# Shaping a nanobody against a RelE family toxin

The target is a RelE family toxin from a type II toxin-antitoxin system of Ferroplasma acidiphilum. The site combines a strand near its N-terminus with neighbouring helices, and mixes hydrophobic side chains with charged ones.

Target sequence: MTFEIVLTNEAENFIKKCDKDIRNRILKSIRRLEDDPEIEKPLTSILTGLWSLRIVDYRAIYQIKNNKLTVVVIKIGHRKNVY

Starting nanobody: QVQLQESGGGLVQPGGSLRLSCAASGRTFSDYSMGWFRQAPGKGREFVASINWSGSSTDYTDSVKGRFTISRDNAKNTMYLQMNNLKPEDTATYYCARLLIAGSTDADTNASHWGQGTQVTVSS

Residues are numbered sequentially along each chain, without an antibody numbering scheme. All structures and binding changes here are computer predictions, and none is measured. Each trial mutates the best binder so far, called the reference, and is compared with it. The starting nanobody is the first reference.

## CDR3 and the edge of the target strand

Binder Ala102 grazes target Glu12 and Lys16, and binder Ser112 grazes target Arg31 and Glu34, both from CDR3. Do p.Ala102Leu and p.Ser112Lys strengthen the hold on the target?

No, predicted binding gets much weaker, and no reliable complex emerges. Either larger side chain may crowd the interface, but their effects cannot be separated.

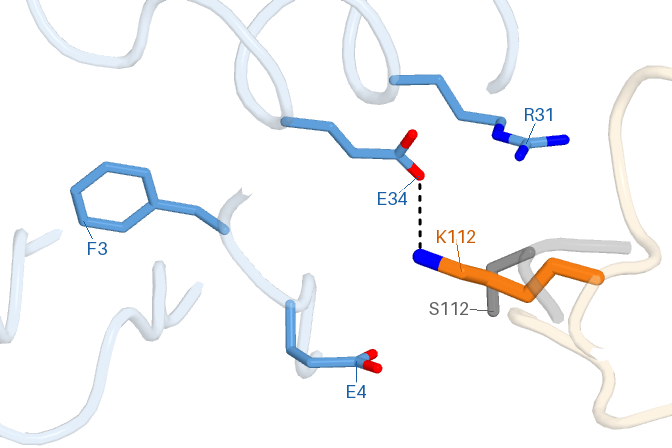
The p.Ser112Lys mutation near target Glu4, Arg31 and Glu34, with the old side chain gray, the new one orange and target residues blue. These views use one predicted model apiece and draw its polar contacts as dashes; the description keeps to bonds found in a majority of the models.

Gly103 in CDR3 has no lasting contact with the target. Does p.Gly103Asn improve binding, or is it a liability?

Neither; it is predicted to be neutral and is not kept. The asparagine only brushes target Lys16 and Arg23, probably too lightly to matter in this loop.

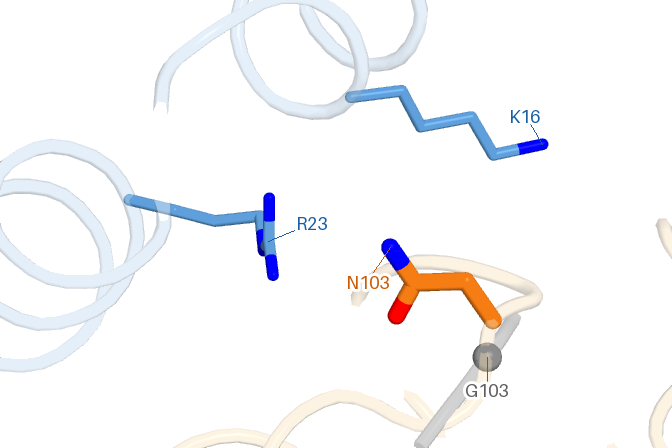
The p.Gly103Asn mutation with target Lys16 and Arg23.

Tyr32 in CDR1 packs against and hydrogen bonds to target Glu4, while Asn110 in CDR3 rests on target Leu27. Would I regret ordering p.Tyr32Asn with p.Asn110Trp?

Probably; predicted binding gets far worse, with no dependable placement of the binder. Losing the aromatic ring, forcing in a tryptophan, or both could be responsible.

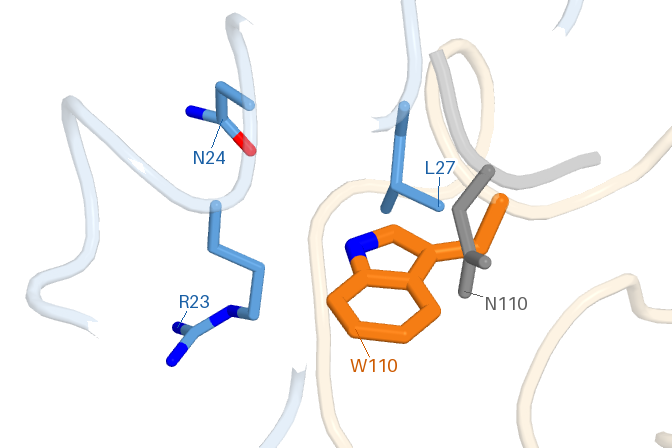
The p.Asn110Trp mutation with target Arg23, Asn24 and Leu27.

Arg98 in CDR3 forms a salt bridge with target Glu4 and hydrogen bonds to the backbone of target Ile5. Say we engineer in p.Arg98Tyr: gain, loss or no real change?

A predicted loss. The tyrosine finds no stable partner, and hydrogen bonds from binder Arg27 and Tyr32 disappear too, despite some new packing elsewhere. A positive charge probably suits the acidic residues here better.

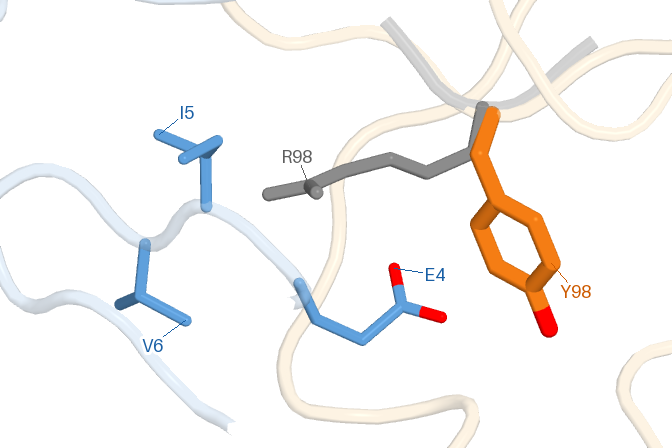
The p.Arg98Tyr mutation with target Glu4, Ile5 and Val6.

## CDR3 against the helices

Binder Ile101 packs among target Glu12, Ile15, Lys16, Arg23 and Leu27. Does p.Ile101Ser strengthen the hold?

No, modelled binding weakens sharply and the complex becomes uncertain. In this reference, shrinking the side chain probably removes broad packing with nothing to replace it.

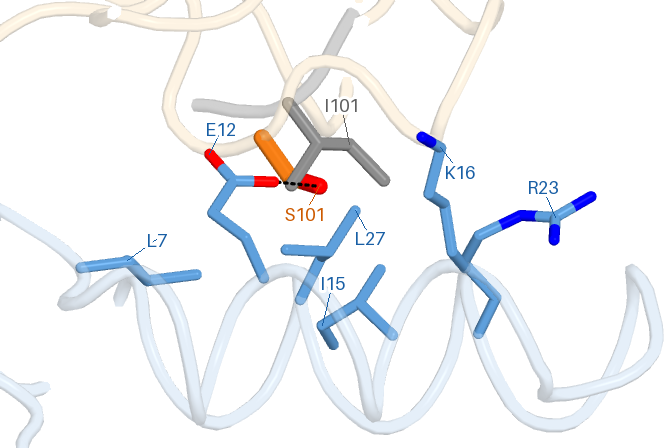
The p.Ile101Ser mutation with target Glu12, Ile15, Lys16, Arg23 and Leu27.

Binder Leu100 lies against target Ile5, Leu7, Leu27 and Arg31, and binder Ser104 just reaches target Arg23. Do p.Leu100Tyr and p.Ser104Glu improve binding, or are they a liability?

Together they are a large predicted liability. No credible bound arrangement appears, so contacts cannot show which mutation is at fault.

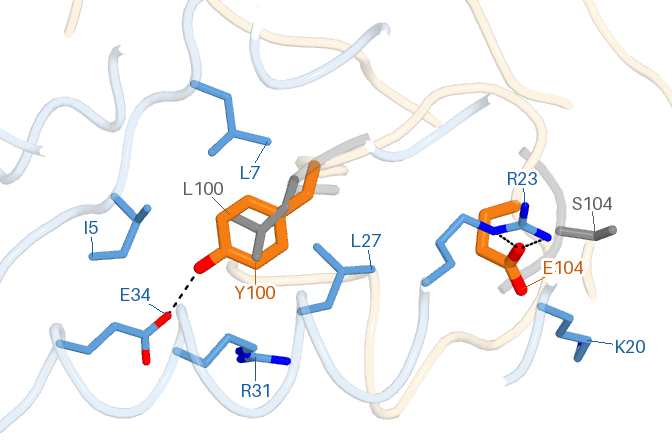
The p.Leu100Tyr and p.Ser104Glu mutations with target Ile5, Leu7, Arg23, Leu27, Arg31 and Glu34.

With binder Leu100 still in that largely hydrophobic patch, would I regret ordering p.Leu100Phe alone?

Probably; predicted binding gets worse. Phenylalanine keeps target Ile5, Leu27 and Arg31 but loses Leu7. The flat ring seems to fit less well than leucine, and it has no polar group to compensate.

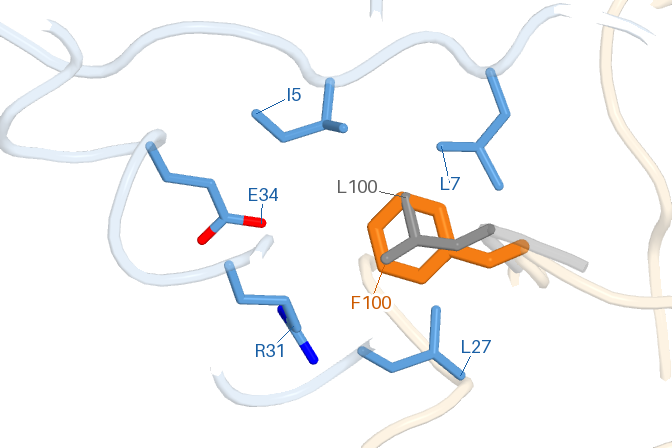
The p.Leu100Phe mutation with target Ile5, Leu7, Leu27 and Arg31.

Binder Asp106 lightly touches target Asn24. Say we introduce p.Asp106Tyr: gain, loss or no real change?

No real change is predicted, and the reference stays. The ring packs against target Lys20 and Asn24, but covering this polar surface apparently earns little.

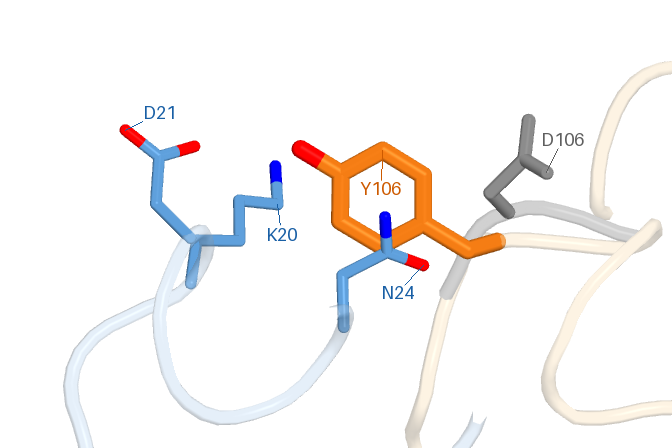
The p.Asp106Tyr mutation with target Lys20, Asp21 and Asn24.

Binder Leu100 still covers the patch around target Ile5 and Leu27, and binder Asp106 skims target Asn24. Do p.Leu100Trp and p.Asp106Gln strengthen the hold?

No, computed binding is much weaker, with no trustworthy complex. Tryptophan may be too bulky for the patch, although the glutamine is not tested separately.

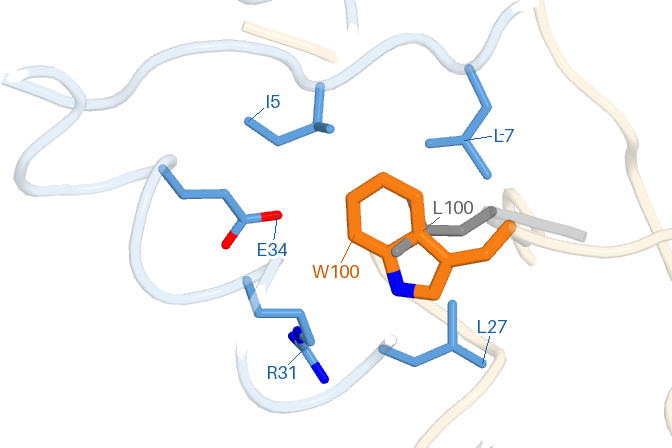
The p.Leu100Trp mutation with target Ile5, Leu7, Leu27 and Arg31.

Binder Leu100 reaches target Leu7 and its neighbours, whereas binder Ala107 has no steady partner. Do p.Leu100Met and p.Ala107Gly improve binding, or are they a liability?

They are a predicted liability. Methionine trades target Leu7 for Ile30, and the glycine makes no lasting contact. The altered packing or a more flexible loop could explain the loss.

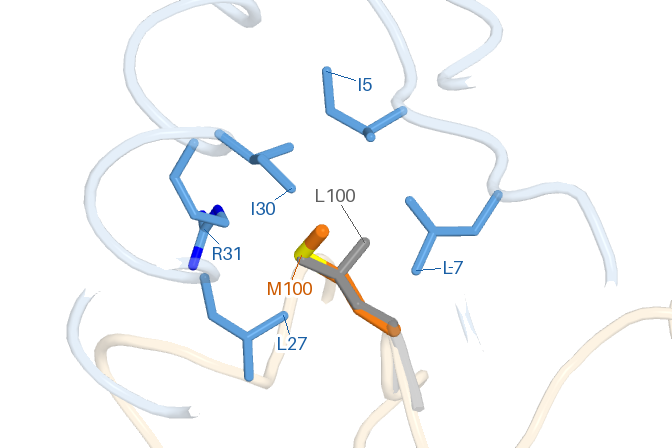
The p.Leu100Met mutation with target Ile5, Leu7, Leu27, Ile30 and Arg31.

Binder Ile101 packs broadly between target Glu12 and Leu27, while binder Gly103 remains unengaged. Would I regret ordering p.Ile101Ser with p.Gly103Asn?

No, the pair improves predicted binding and becomes the reference. Ser101 hydrogen bonds to target Glu12 and still touches Leu27. Asn103 bonds to Glu12's side chain and backbone, packs on target Lys16, and bonds to target Arg23 through its own backbone. Elsewhere, binder Arg27 and Tyr32 lose hydrogen bonds.

Alone, the serine is very harmful in the models and the asparagine neutral, so the gain needs both. The smaller residue probably lets the loop settle where asparagine can engage the helix.

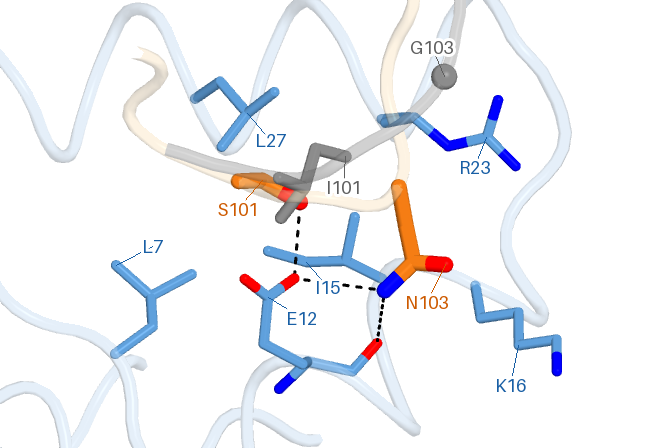
The p.Ile101Ser and p.Gly103Asn mutations with target Glu12, Ile15, Lys16, Arg23 and Leu27.

## CDR1 and the length of CDR3

Asp31 in CDR1 grazes target Val6, and binder Leu100 still packs on target Ile5, Leu7, Leu27 and Arg31. Say we add p.Asp31Asn and p.Leu100Tyr: gain, loss or no real change?

A predicted gain, and both are carried forward. Asn31 packs on target Val6. Tyr100 lies against target Ile5, Arg31 and Glu34 and hydrogen bonds to Glu34, although binder Ala111 loses its backbone bond to Arg31.

The new bond may help, as may removing a negative charge near target Glu4, but neither mutation is isolated. The earlier trial of this tyrosine has a different companion and loop, so context probably matters.

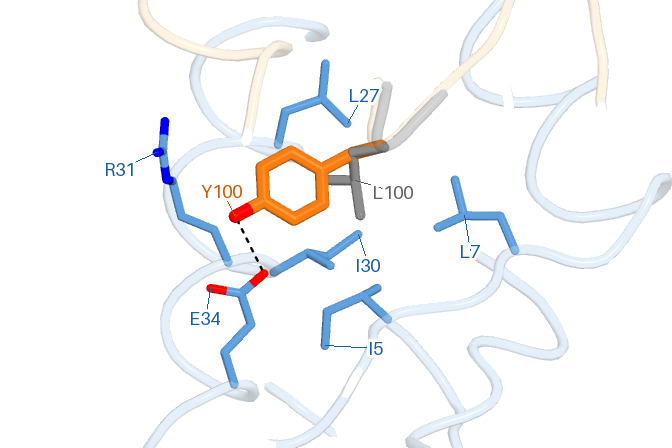
The p.Leu100Tyr mutation with target Ile5, Leu7, Leu27, Arg31 and Glu34.

In this reference, binder Tyr32 packs against and again hydrogen bonds to target Glu4, and binder Asn110 touches target Leu27. Do p.Tyr32Gln and p.Asn110Arg strengthen the hold?

No, predicted binding falls steeply and the binder finds no convincing position. Both trials at these positions remove the ring and enlarge residue 110, so either change could be the cause.

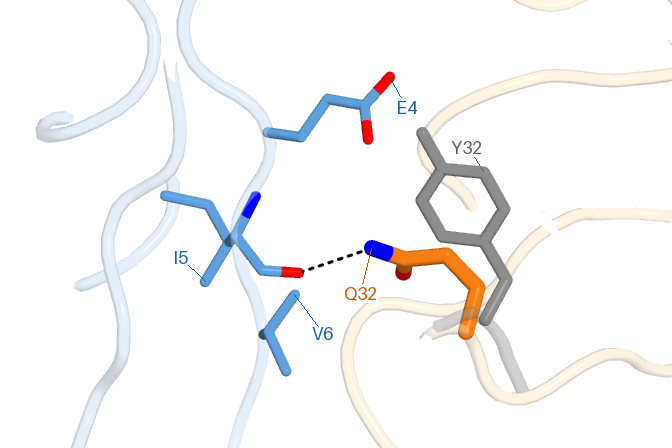
The p.Tyr32Gln mutation with target Glu4, Ile5 and Val6.

Binder Asp108 and Thr109 hydrogen bond to target Arg31 through their backbones, and Thr109 also packs on and bonds to target Asn24. Do p.Asp108Gln and p.Thr109Gln improve binding, or are they a liability?

They are a severe predicted liability, leaving no reliable complex. The short original side chains may support the loop shape that presents those backbone groups.

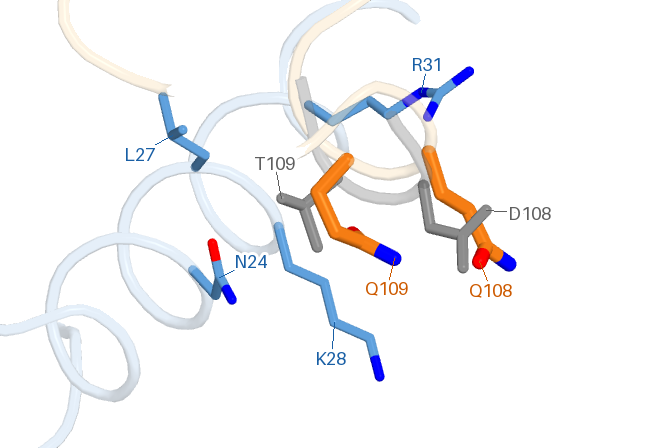
The p.Asp108Gln and p.Thr109Gln mutations with target Asn24, Leu27, Lys28 and Arg31.

Binder Tyr100 packs on target Ile5, Arg31 and Glu34 and hydrogen bonds to Glu34, while the backbone of binder Ala102 bonds to target Glu12. Would I regret ordering p.Tyr100Phe with p.Ala102Ser?

Probably; modelled binding gets far worse. The packing and backbone bond survive, and binder Ala111 regains its bond to Arg31, but the bond to Glu34 is gone. That suggests the tyrosine hydroxyl matters, though the serine may share the blame.

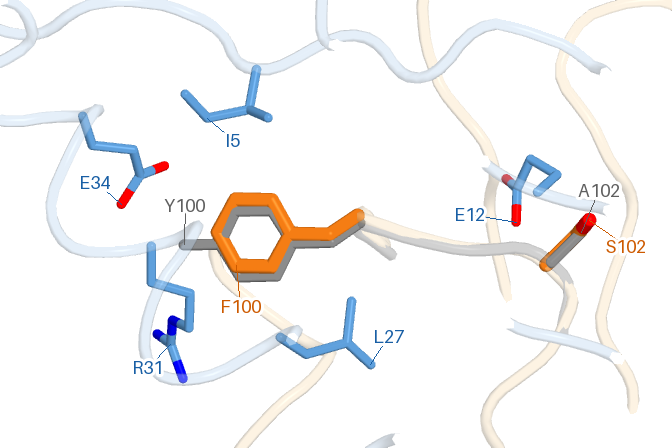
The p.Tyr100Phe and p.Ala102Ser mutations with target Ile5, Glu12, Arg31 and Glu34.

Binder Asn103 links target Glu12, Lys16 and Arg23, and binder Ser104 rests on Arg23. Say we engineer in p.Asn103Gln and p.Ser104Trp: gain, loss or no real change?

A large predicted loss. Tryptophan spreads over target Glu12, Ile15, Lys16, Arg23 and Leu27, and binder Asp106 gains a salt bridge to Arg23. However, Gln103 lacks asparagine's bonds to the Glu12 backbone and Arg23, binder Ala102 loses its bond to Glu12, and binder Tyr100 loses packing. The added bulk probably displaces a well-fitted loop.

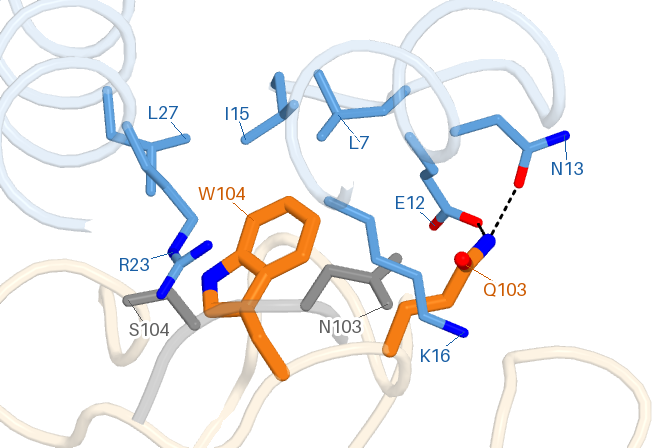
The p.Asn103Gln and p.Ser104Trp mutations with target Glu12, Ile15, Lys16, Arg23 and Leu27.

## The rim of the interface

Arg27 in CDR1 forms a salt bridge with target Glu4 in the starting design, but now only skims it. Does p.Arg27Tyr strengthen the hold?

Yes, it strengthens predicted binding and joins the reference. The tyrosine itself hardly touches Glu4. Instead, binder Thr28 gains hydrogen bonds to Glu4, and binder Tyr32 bonds to the backbone of target Ile5 as binder Arg98 lets go of it. The benefit looks indirect, perhaps from reseating CDR1 along the strand.

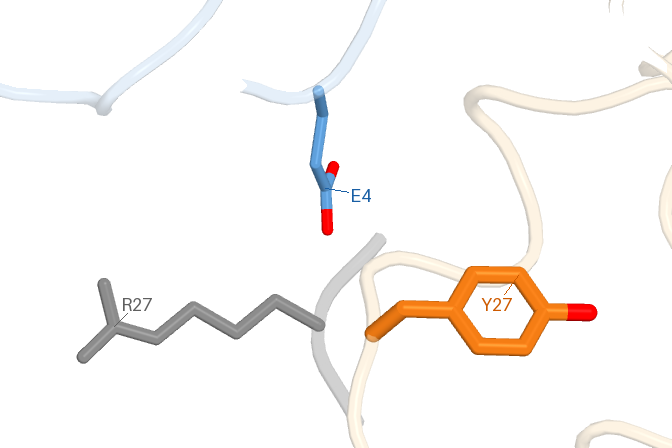
The p.Arg27Tyr mutation with target Glu4.

Binder Ser104 packs on target Arg23, and binder Asp106 on target Asn24. Do p.Ser104Tyr and p.Asp106Glu improve binding, or are they a liability?

They are a predicted liability. Tyr104 packs on target Arg23, Asn24 and Leu27 and hydrogen bonds to Asn24, while Glu106 forms a salt bridge with target Lys20. These favorable-looking contacts do not explain the decline.

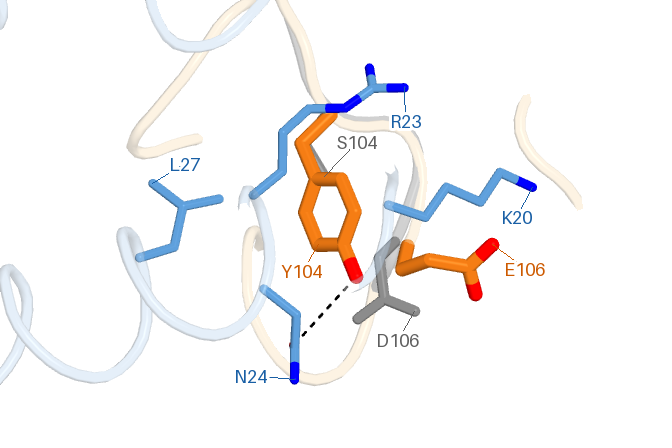
The p.Ser104Tyr and p.Asp106Glu mutations with target Lys20, Arg23, Asn24 and Leu27.

Ser33 in CDR1 brushes target Glu12, and Trp53 in CDR2 brushes target Asn9. Would I regret ordering p.Ser33Lys with p.Trp53Tyr?

Probably; predicted binding gets much worse. Lys33 forms a salt bridge with Glu12, and Tyr53 has no steady contact. The lysine might compete with CDR3 for Glu12, but the contacts leave the cause unsettled.

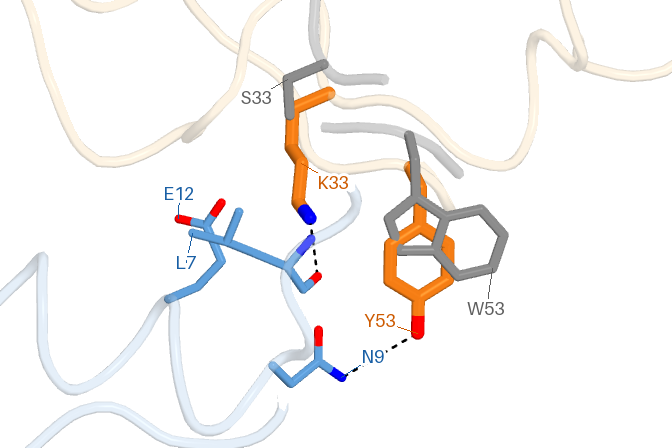
The p.Ser33Lys and p.Trp53Tyr mutations with target Leu7, Asn9 and Glu12.

## The interface as a whole

The best design carries p.Arg27Tyr, p.Asp31Asn, p.Leu100Tyr, p.Ile101Ser and p.Gly103Asn. It has a confidently modelled interface and is predicted to bind far better than the starting nanobody.

Final nanobody: QVQLQESGGGLVQPGGSLRLSCAASGYTFSNYSMGWFRQAPGKGREFVASINWSGSSTDYTDSVKGRFTISRDNAKNTMYLQMNNLKPEDTATYYCARLYSANSTDADTNASHWGQGTQVTVSS

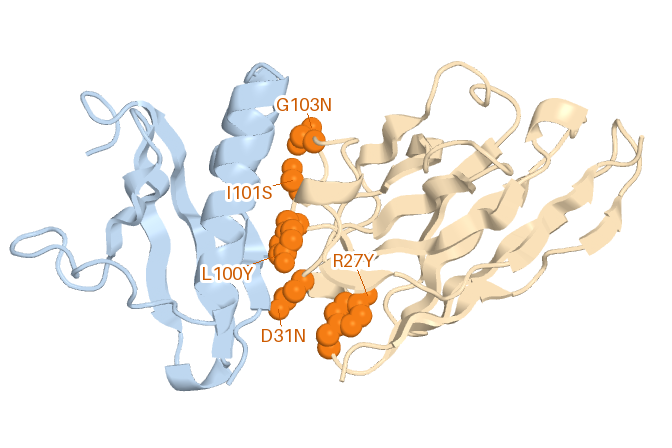
The final complex, with the target pale blue, the binder pale orange and side chains that differ from the start as orange spheres.

Along the target strand, the predictions favor neutral hydrogen-bonding residues in CDR1. Binder Thr28 and Asn31 engage target Glu4, Tyr32 reaches the Ile5 backbone, and tyrosine at binder position 27 seems to help indirectly. Target Glu34 takes a salt bridge from binder Arg98 and a hydrogen bond from Tyr100, whose ring also covers target Ile5 and Arg31.

Against the helices, the predictions favor compact, mostly polar side chains. Binder Ser101 and Asn103 work as a pair around target Glu12, joined by the backbone of Ala102. Binder Ser104, Asp108, Thr109 and Asn110 continue the fit across target Arg23, Asn24, Leu27 and Arg31.

The predictions argue against replacing binder Arg98 with tyrosine, placing phenylalanine at 100, or shrinking 101 without asparagine at 103. Designs that enlarge 102, 104 or 108 to 110, or remove the ring at 32, also fare poorly, though these changes are only tested in pairs. Extra bulk and new salt bridges are no guarantee of a predicted gain, which seems to depend more on keeping the loops' hydrogen bonds in place.